# Nanobody design against a Flavobacteriaceae ubiquitin-like domain-containing protein

Target sequence: MADVTVNFKHPTDGRVISVTLDDSMTGQEVIGELIANEFVPASSEGYNIAIKGGRQLTNGKTLLENEVKDNDTIRVIPATDAGNITF

Starting nanobody, numbered sequentially rather than by an antibody scheme: QVQLQESGGGLVQAGGSLRLSCAVSGSSDDNKRDDWYRQAPGKQRELVASLWAPDMAVYADSVKGRFTITRDNAKNTVYLQMNSLKPEDTAVYYCHAEASGEMVDRRSRDYWGQGTQVTVSS

Modelled complex:
Amino acid sequence: MADVTVNFKHPTDGRVISVTLDDSMTGQEVIGELIANEFVPASSEGYNIAIKGGRQLTNGKTLLENEVKDNDTIRVIPATDAGNITF
Amino acid sequence: QVQLQESGGGLVQAGGSLRLSCAVSGSSDDNKRDDWYRQAPGKQRELVASLWAPDMAVYADSVKGRFTITRDNAKNTVYLQMNSLKPEDTAVYYCHAEASGEMVDRRSRDYWGQGTQVTVSS
């Protein structure tokens, strides 16, 4: 019953989707839905998610445990070499 | 055979509200995802709202906070509640359902309605 509404930003094309979801979902589960619904392609290396401004979320923790708040913008980041930082 | 039928479109003043309905008839596999799309003249069709999971609703940034997608399983009907309508919401709205397994044959299970016109006047 505790919903949170956030914005996911696509890693390369700048698309933004607004998502209302249960804050008990984990980052890993959310990434799974983003892949399953073709927002991002499947990746053997996976993805990380980060709140705009740089804070990376822990994929094994829930959105609540990651302190995600309404209207946060969450960037989806390929879990490839971290040296390729988006400006 | 599954059929999707939209209703509830029409002409409304800016700031007004409409509720679109998408009645699903015919028997098929369980729906895995329900969507609303829209297409304005000369524009590409765009996703407006999607129900990816019972507790996970996705909205285009342009409609967030104004539109709400819901499903009534007893009536086998998907709704799009549209509030605070703007002239730029003018488009033909299509409902879409995906009723197949995610990995095997999604395209053969896609069902589209005929579309319903929504016109928002200033």

All structures and binding changes here are computer predictions, not measurements.

## Variant 1

Q: What does Ala57→Ser/Val58→Leu do in the nanobody's CDR2?

A: It ranks lower than the starting design, which remains the baseline until a variant outranks it. Ala57 forms a backbone hydrogen bond with target Thr20, and Val58 packs against target Ile17 and Val19. The variant cannot be placed reliably on the target. Leucine may be too bulky, but either substitution could be responsible.

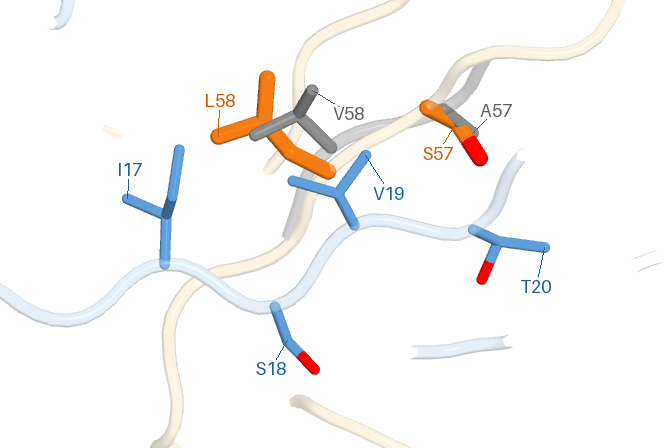
Ala57→Ser/Val58→Leu beside target Ile17, Ser18, Val19 and Thr20, with old side chains gray, new ones orange and target residues blue. Dashes in these pictures mark polar contacts in a single prediction; only those that persist from model to model count as bonds in the text.

## Variant 2

Q: How does Arg33→Gln/Tyr59→Leu, spanning CDR1 and CDR2, fare?

A: It is a much poorer predicted binder, with no dependable pose. In the baseline, Arg33 hydrogen-bonds to target Asn37, and Tyr59 pairs its backbone with target Ser18. Shorter glutamine might not reach Asn37, though the two effects cannot be separated.

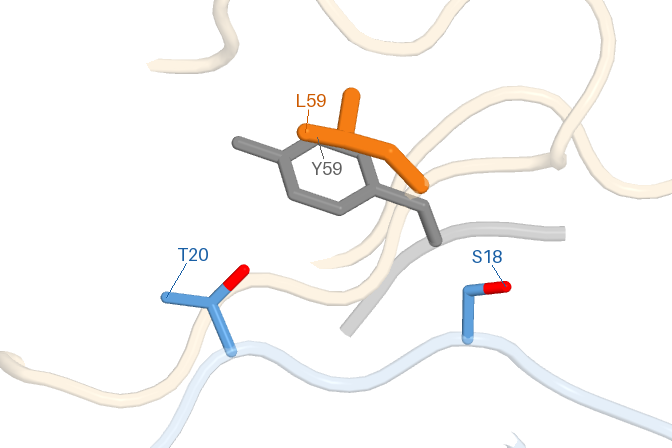
Tyr59→Leu near target Ser18 and Thr20.

## Variant 3

Q: What follows from Asp30→Ser/Arg33→Ser in CDR1?

A: The pair is predicted to impair binding severely, and its pose is uncertain. Asp30 has no stable target contact, so losing the Arg33 bond to target Asn37 is the more obvious suspect. An indirect role for Asp30 remains possible.

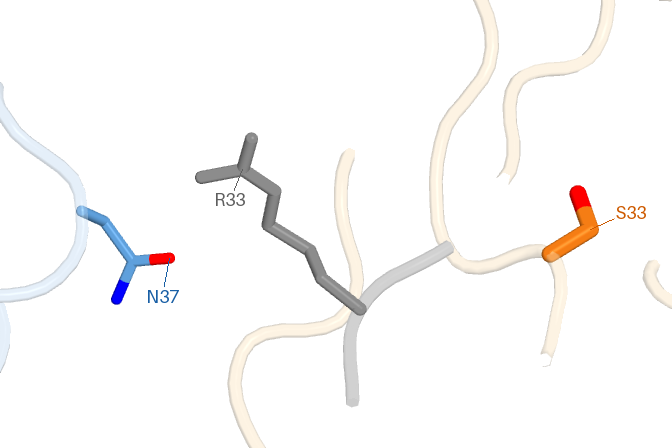
Arg33→Ser near target Asn37, overlaid on the baseline pose.

## Variant 4

Q: What about Lys32→Gln, also in CDR1?

A: This variant ranks lower and has no reliable placement. Lys32 makes no lasting contact with the target, so the contacts do not explain the drop.

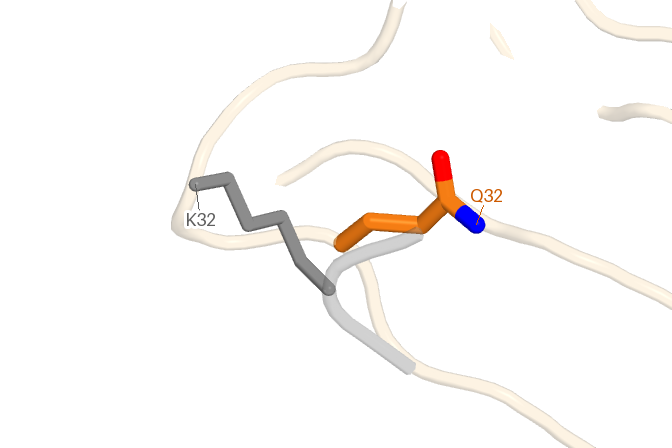
Lys32→Gln, with no target residue close enough to draw.

## Variant 5

Q: How does Ala57→Arg/Glu98→Leu, in CDR2 and CDR3, compare?

A: It is a better predicted binder and becomes the baseline. Arg57 keeps the backbone bond to target Thr20, packs against that residue and adds a salt bridge to target Asp3. Position 98 has no stable contact before or after.

Elsewhere, Arg33 gains a bond to the backbone of target Asn37, Pro54 packs against target Glu33, and Asp55 loses an unfavorable approach to target Asp22. The salt bridge plausibly helps, but removing a negative charge at 98 may also suit this acidic target.

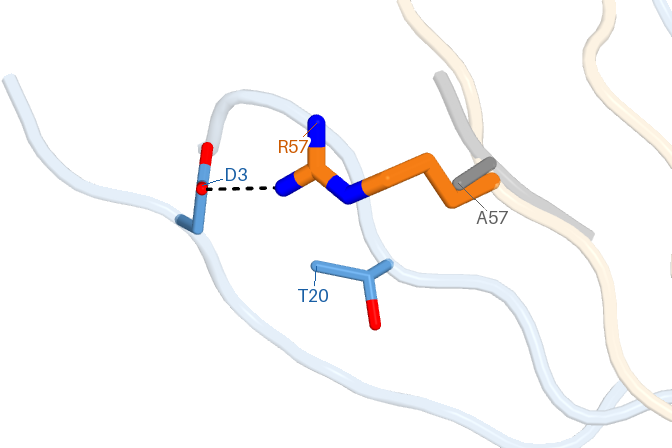
Ala57→Arg with target Asp3 and Thr20.

## Variant 6

Q: What happens with Trp52→Met/Val58→Ala in CDR2?

A: The variant ranks far lower, and no trustworthy pose emerges. Trp52 packs against target Ile17 and the helix residues Glu33, Leu34 and Asn37, while Val58 covers Ile17 and Val19. Shrinking both probably leaves this largely hydrophobic patch underfilled.

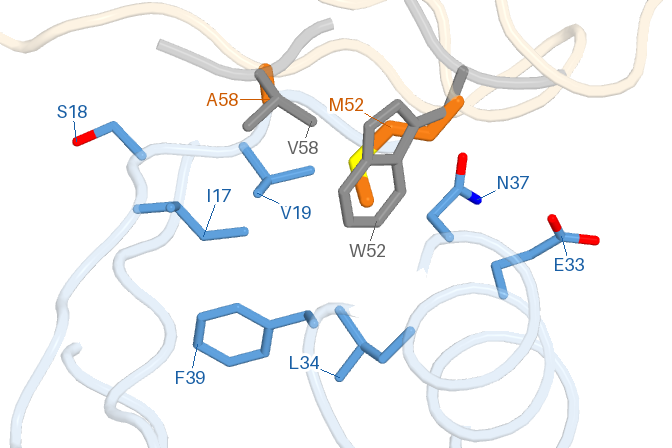
Trp52→Met/Val58→Ala among target Ile17, Val19, Glu33, Leu34, Asn37 and Phe39.

## Variant 7

Q: What does Val58→Gly do alone?

A: It is predicted to impair binding greatly, leaving the pose unresolved. Glycine has no side chain to pack against target Ile17 and Val19, and its flexibility may also loosen the neighboring backbone bonds.

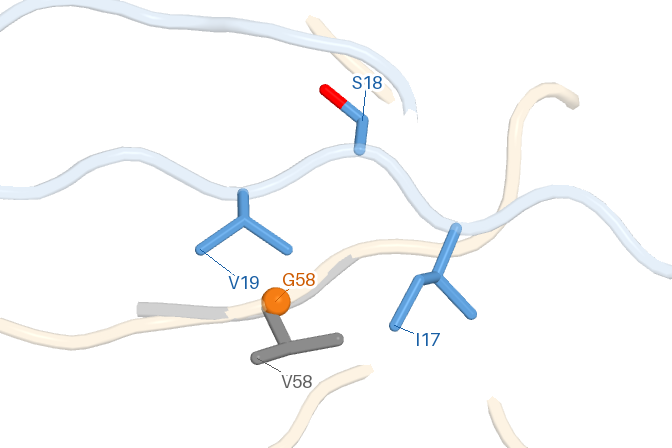
Val58→Gly near target Ile17, Ser18 and Val19, overlaid on the baseline pose.

## Variant 8

Q: And Trp52→Met alone?

A: The result is a far poorer predicted binder that cannot be positioned with confidence. Methionine is hydrophobic, but it apparently cannot replace the broad, rigid ring spanning target Ile17 and the helix. This substitution could account for the drop in variant 6 by itself.

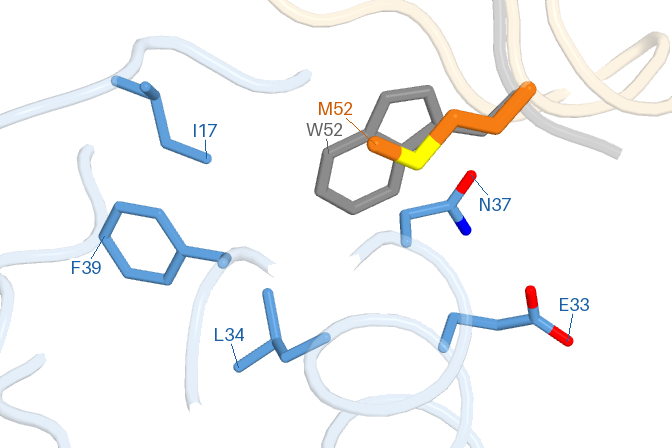
Trp52→Met near target Ile17, Glu33, Leu34, Asn37 and Phe39, overlaid on the baseline pose.

## Variant 9

Q: How does Val58→Glu fare?

A: It ranks far below the baseline, without a reliable pose. Taking valine's place against target Ile17 and Val19 would put a charge on a nonpolar surface, probably at the cost of stripping away its water.

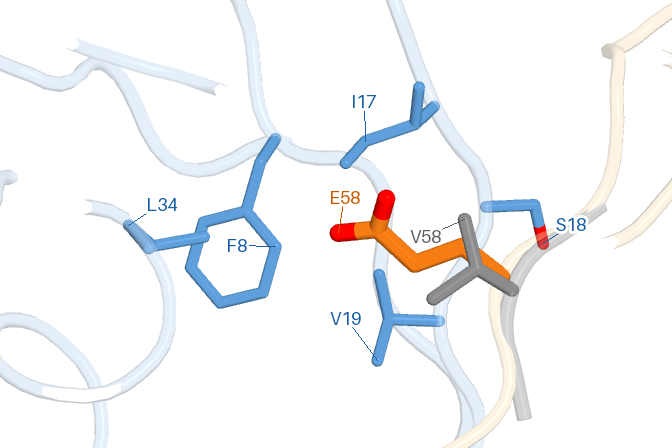
Val58→Glu near target Phe8, Ile17, Val19 and Leu34, overlaid on the baseline pose.

## Variant 10

Q: What comes of Asp29→Ser/Tyr59→Val, in CDR1 and CDR2?

A: This pair is predicted to improve binding greatly and becomes the baseline. Val59 keeps the backbone bond to target Ser18, and position 29 still has no stable contact. Asp61 gains packing against target Val16, while the Arg33 bond to the target Asn37 backbone and the Pro54 contact with target Glu33 disappear.

These shifts do not clearly explain so large a gain. Valine favors strand geometry and may steady the backbone pairing, while Ser29 removes another negative charge. Neither substitution is tested alone.

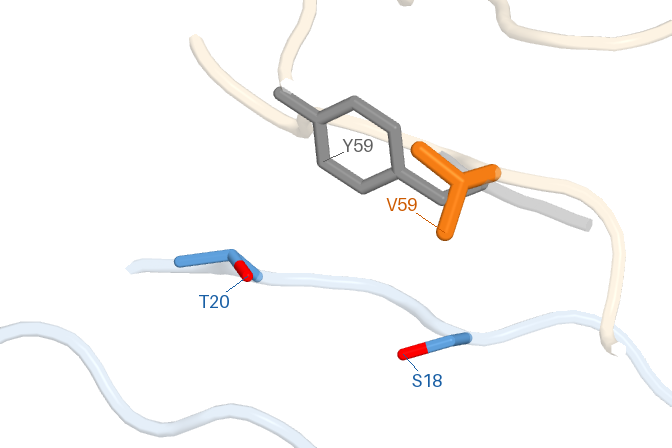
Tyr59→Val beside target Ser18 and Thr20.

## Variant 11

Q: How does Ala53→Leu/Arg57→Ile in CDR2 compare?

A: It ranks much lower. Leu53, like alanine, only grazes target Glu33. Ile57 retains the backbone bond to target Thr20 but loses both the packing there and the salt bridge to target Asp3. Those losses are the likelier cause, although Leu53 may contribute.

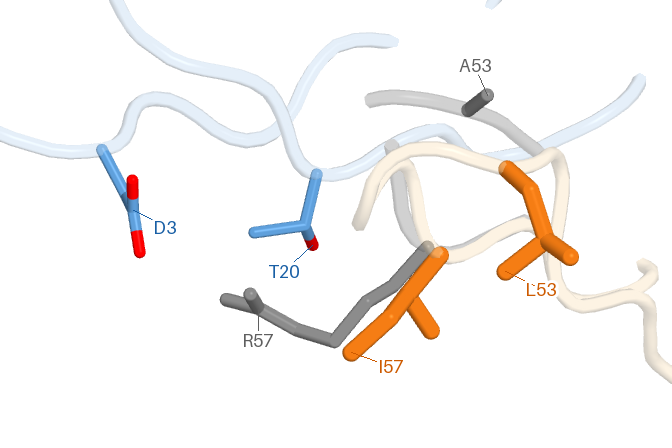
Ala53→Leu/Arg57→Ile, with target Asp3 and Thr20.

## Variant 12

Q: What is the effect of Trp52→Ser/Val58→Tyr?

A: Predicted binding is badly impaired, and the pose is uncertain. Serine removes the ring that lies against the target helix, and tyrosine may crowd target Ile17 and Val19. Aromatic bulk at 58 does not appear to make up for its loss at 52.

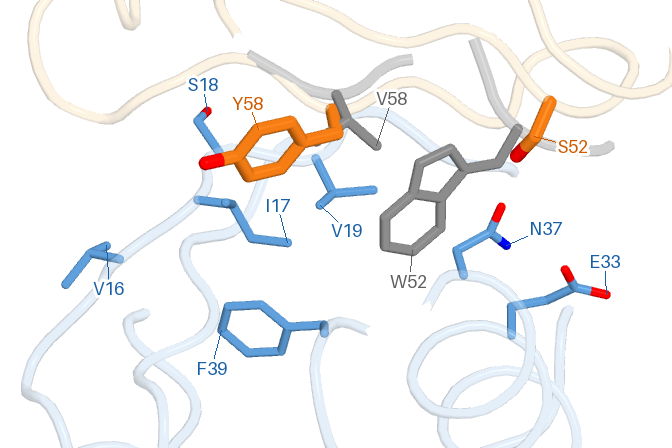
Trp52→Ser/Val58→Tyr near target Ile17, Val19, Glu33, Asn37 and Phe39, overlaid on the baseline pose.

## Variant 13

Q: Where does Arg33→Ile/Val59→Lys rank?

A: It ranks far lower and yields no convincing pose. In this baseline Arg33 only brushes target Asn37, while Val59 bonds to target Ser18 through its backbone. Lysine could in principle make that bond too, so the contacts do not settle the cause.

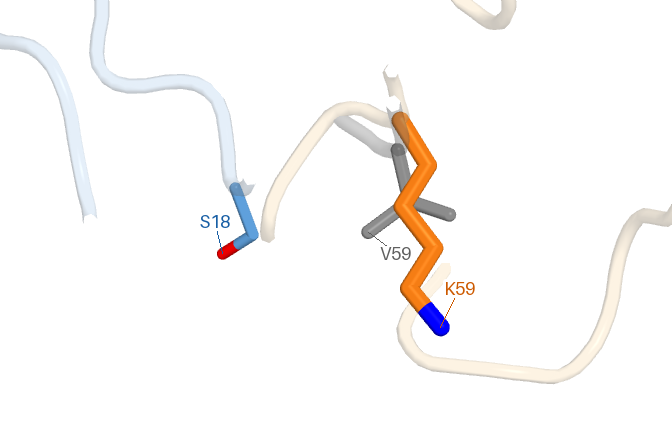
Val59→Lys beside target Ser18.

## Variant 14

Q: What about Arg33→Lys/Val59→Glu?

A: This is a much poorer predicted binder, although its contacts hardly change. Lys33 still grazes target Asn37, and Glu59 keeps the backbone bond to target Ser18. Glutamate's charge or weaker strand preference may matter, but a contribution from Lys33 cannot be excluded.

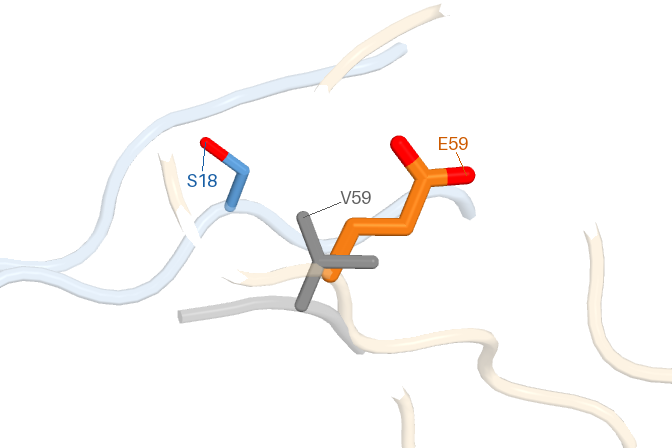
Val59→Glu beside target Ser18.

## Variant 15

Q: What does Val59→Gly do alone?

A: It is predicted to impair binding. The backbone bond to target Ser18 survives, but framework Lys64 no longer packs against that serine. Valine may therefore help by holding this stretch in shape, which flexible glycine would do less well.

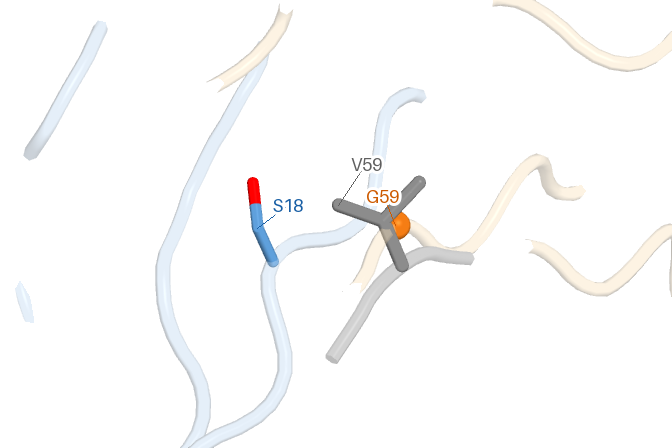
Val59→Gly beside target Ser18.

## Variant 16

Q: How does Pro54→Arg in CDR2 fare?

A: It ranks higher and becomes the baseline. Pro54 has no stable target contact, whereas Arg54 packs against target Met25 and Glu29 and forms a salt bridge with Glu29. Its length and positive charge seem well matched to this acidic helix.

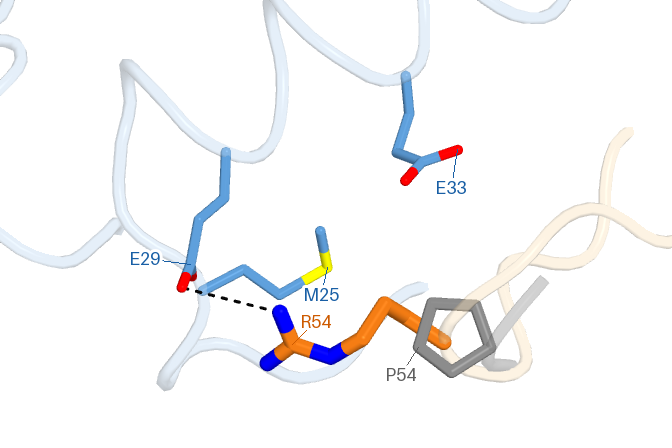
Pro54→Arg with target Met25, Glu29 and Glu33.

## Variant 17

Q: What follows from Arg57→Phe?

A: It makes a far poorer predicted binder. Phe57 preserves both the backbone bond and the packing with target Thr20, but loses the salt bridge to target Asp3. This single substitution suggests that arginine's charge matters more than its bulk.

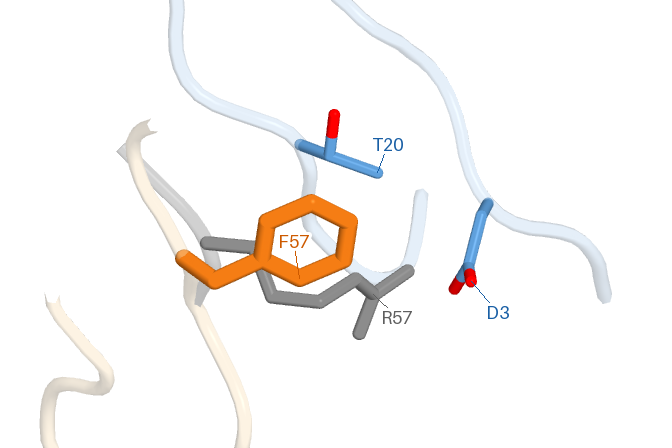
Arg57→Phe with target Asp3 and Thr20.

## Variant 18

Q: What does Ala53→Asp/Asp105→Ser, in CDR2 and CDR3, do?

A: It ranks about level with the baseline, which is retained. Ala53 only grazes target Glu33, and Asp53 brings a like charge near it. Position 105 has no stable contact either way. Any repulsion may be small, or offset by removing the charge at 105.

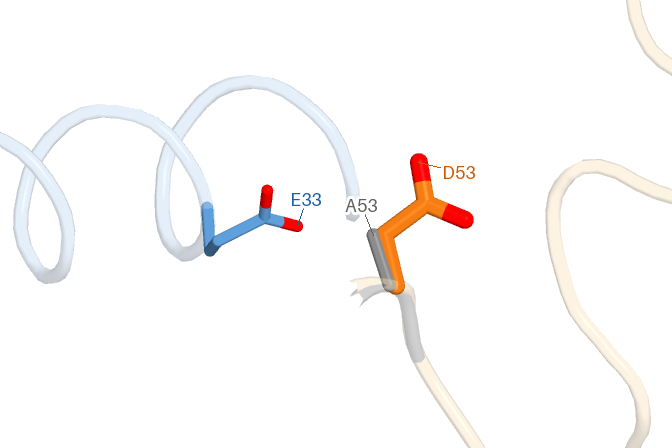
Ala53→Asp near target Glu33.

## What this target favors

The best design is variant 16, carrying Asp29→Ser/Pro54→Arg/Ala57→Arg/Tyr59→Val/Glu98→Leu. It is a far better predicted binder than the starting nanobody, with a confidently modelled interface.

Final sequence: QVQLQESGGGLVQAGGSLRLSCAVSGSSSDNKRDDWYRQAPGKQRELVASLWARDMRVVADSVKGRFTITRDNAKNTVYLQMNSLKPEDTAVYYCHALASGEMVDRRSRDYWGQGTQVTVSS

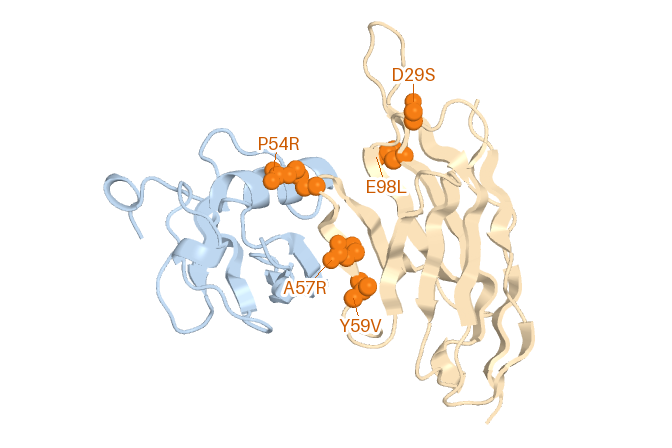
The final complex, with the target pale blue, the nanobody pale orange and side chains that differ from the start as orange spheres.

The predictions favor an interface carried by CDR2. Its hydrophobic center needs the large ring of Trp52 against target Ile17 and the helix, and compact Val58 against target Ile17 and Val19. Met56, never varied, packs against target Val19, Leu21, Met25 and Glu33.

Positions 57 and 59 pair their backbones with target Thr20 and Ser18, with strand-favoring valine in the best designs at 59. Framework Lys64 adds a hydrogen bond to target Asn7 and packs against Ser18. Around this center, long positive side chains are favored: Arg54 for target Glu29 and Arg57 for target Asp3.

The predictions argue against shrinking Trp52, replacing Val58, putting glycine at 59 or exchanging Arg57 for a hydrophobic residue. Lys32 is also best kept despite its lack of stable contacts. Every variant that changes Arg33 or puts a charge at 59 ranks far lower, though always with a second substitution present.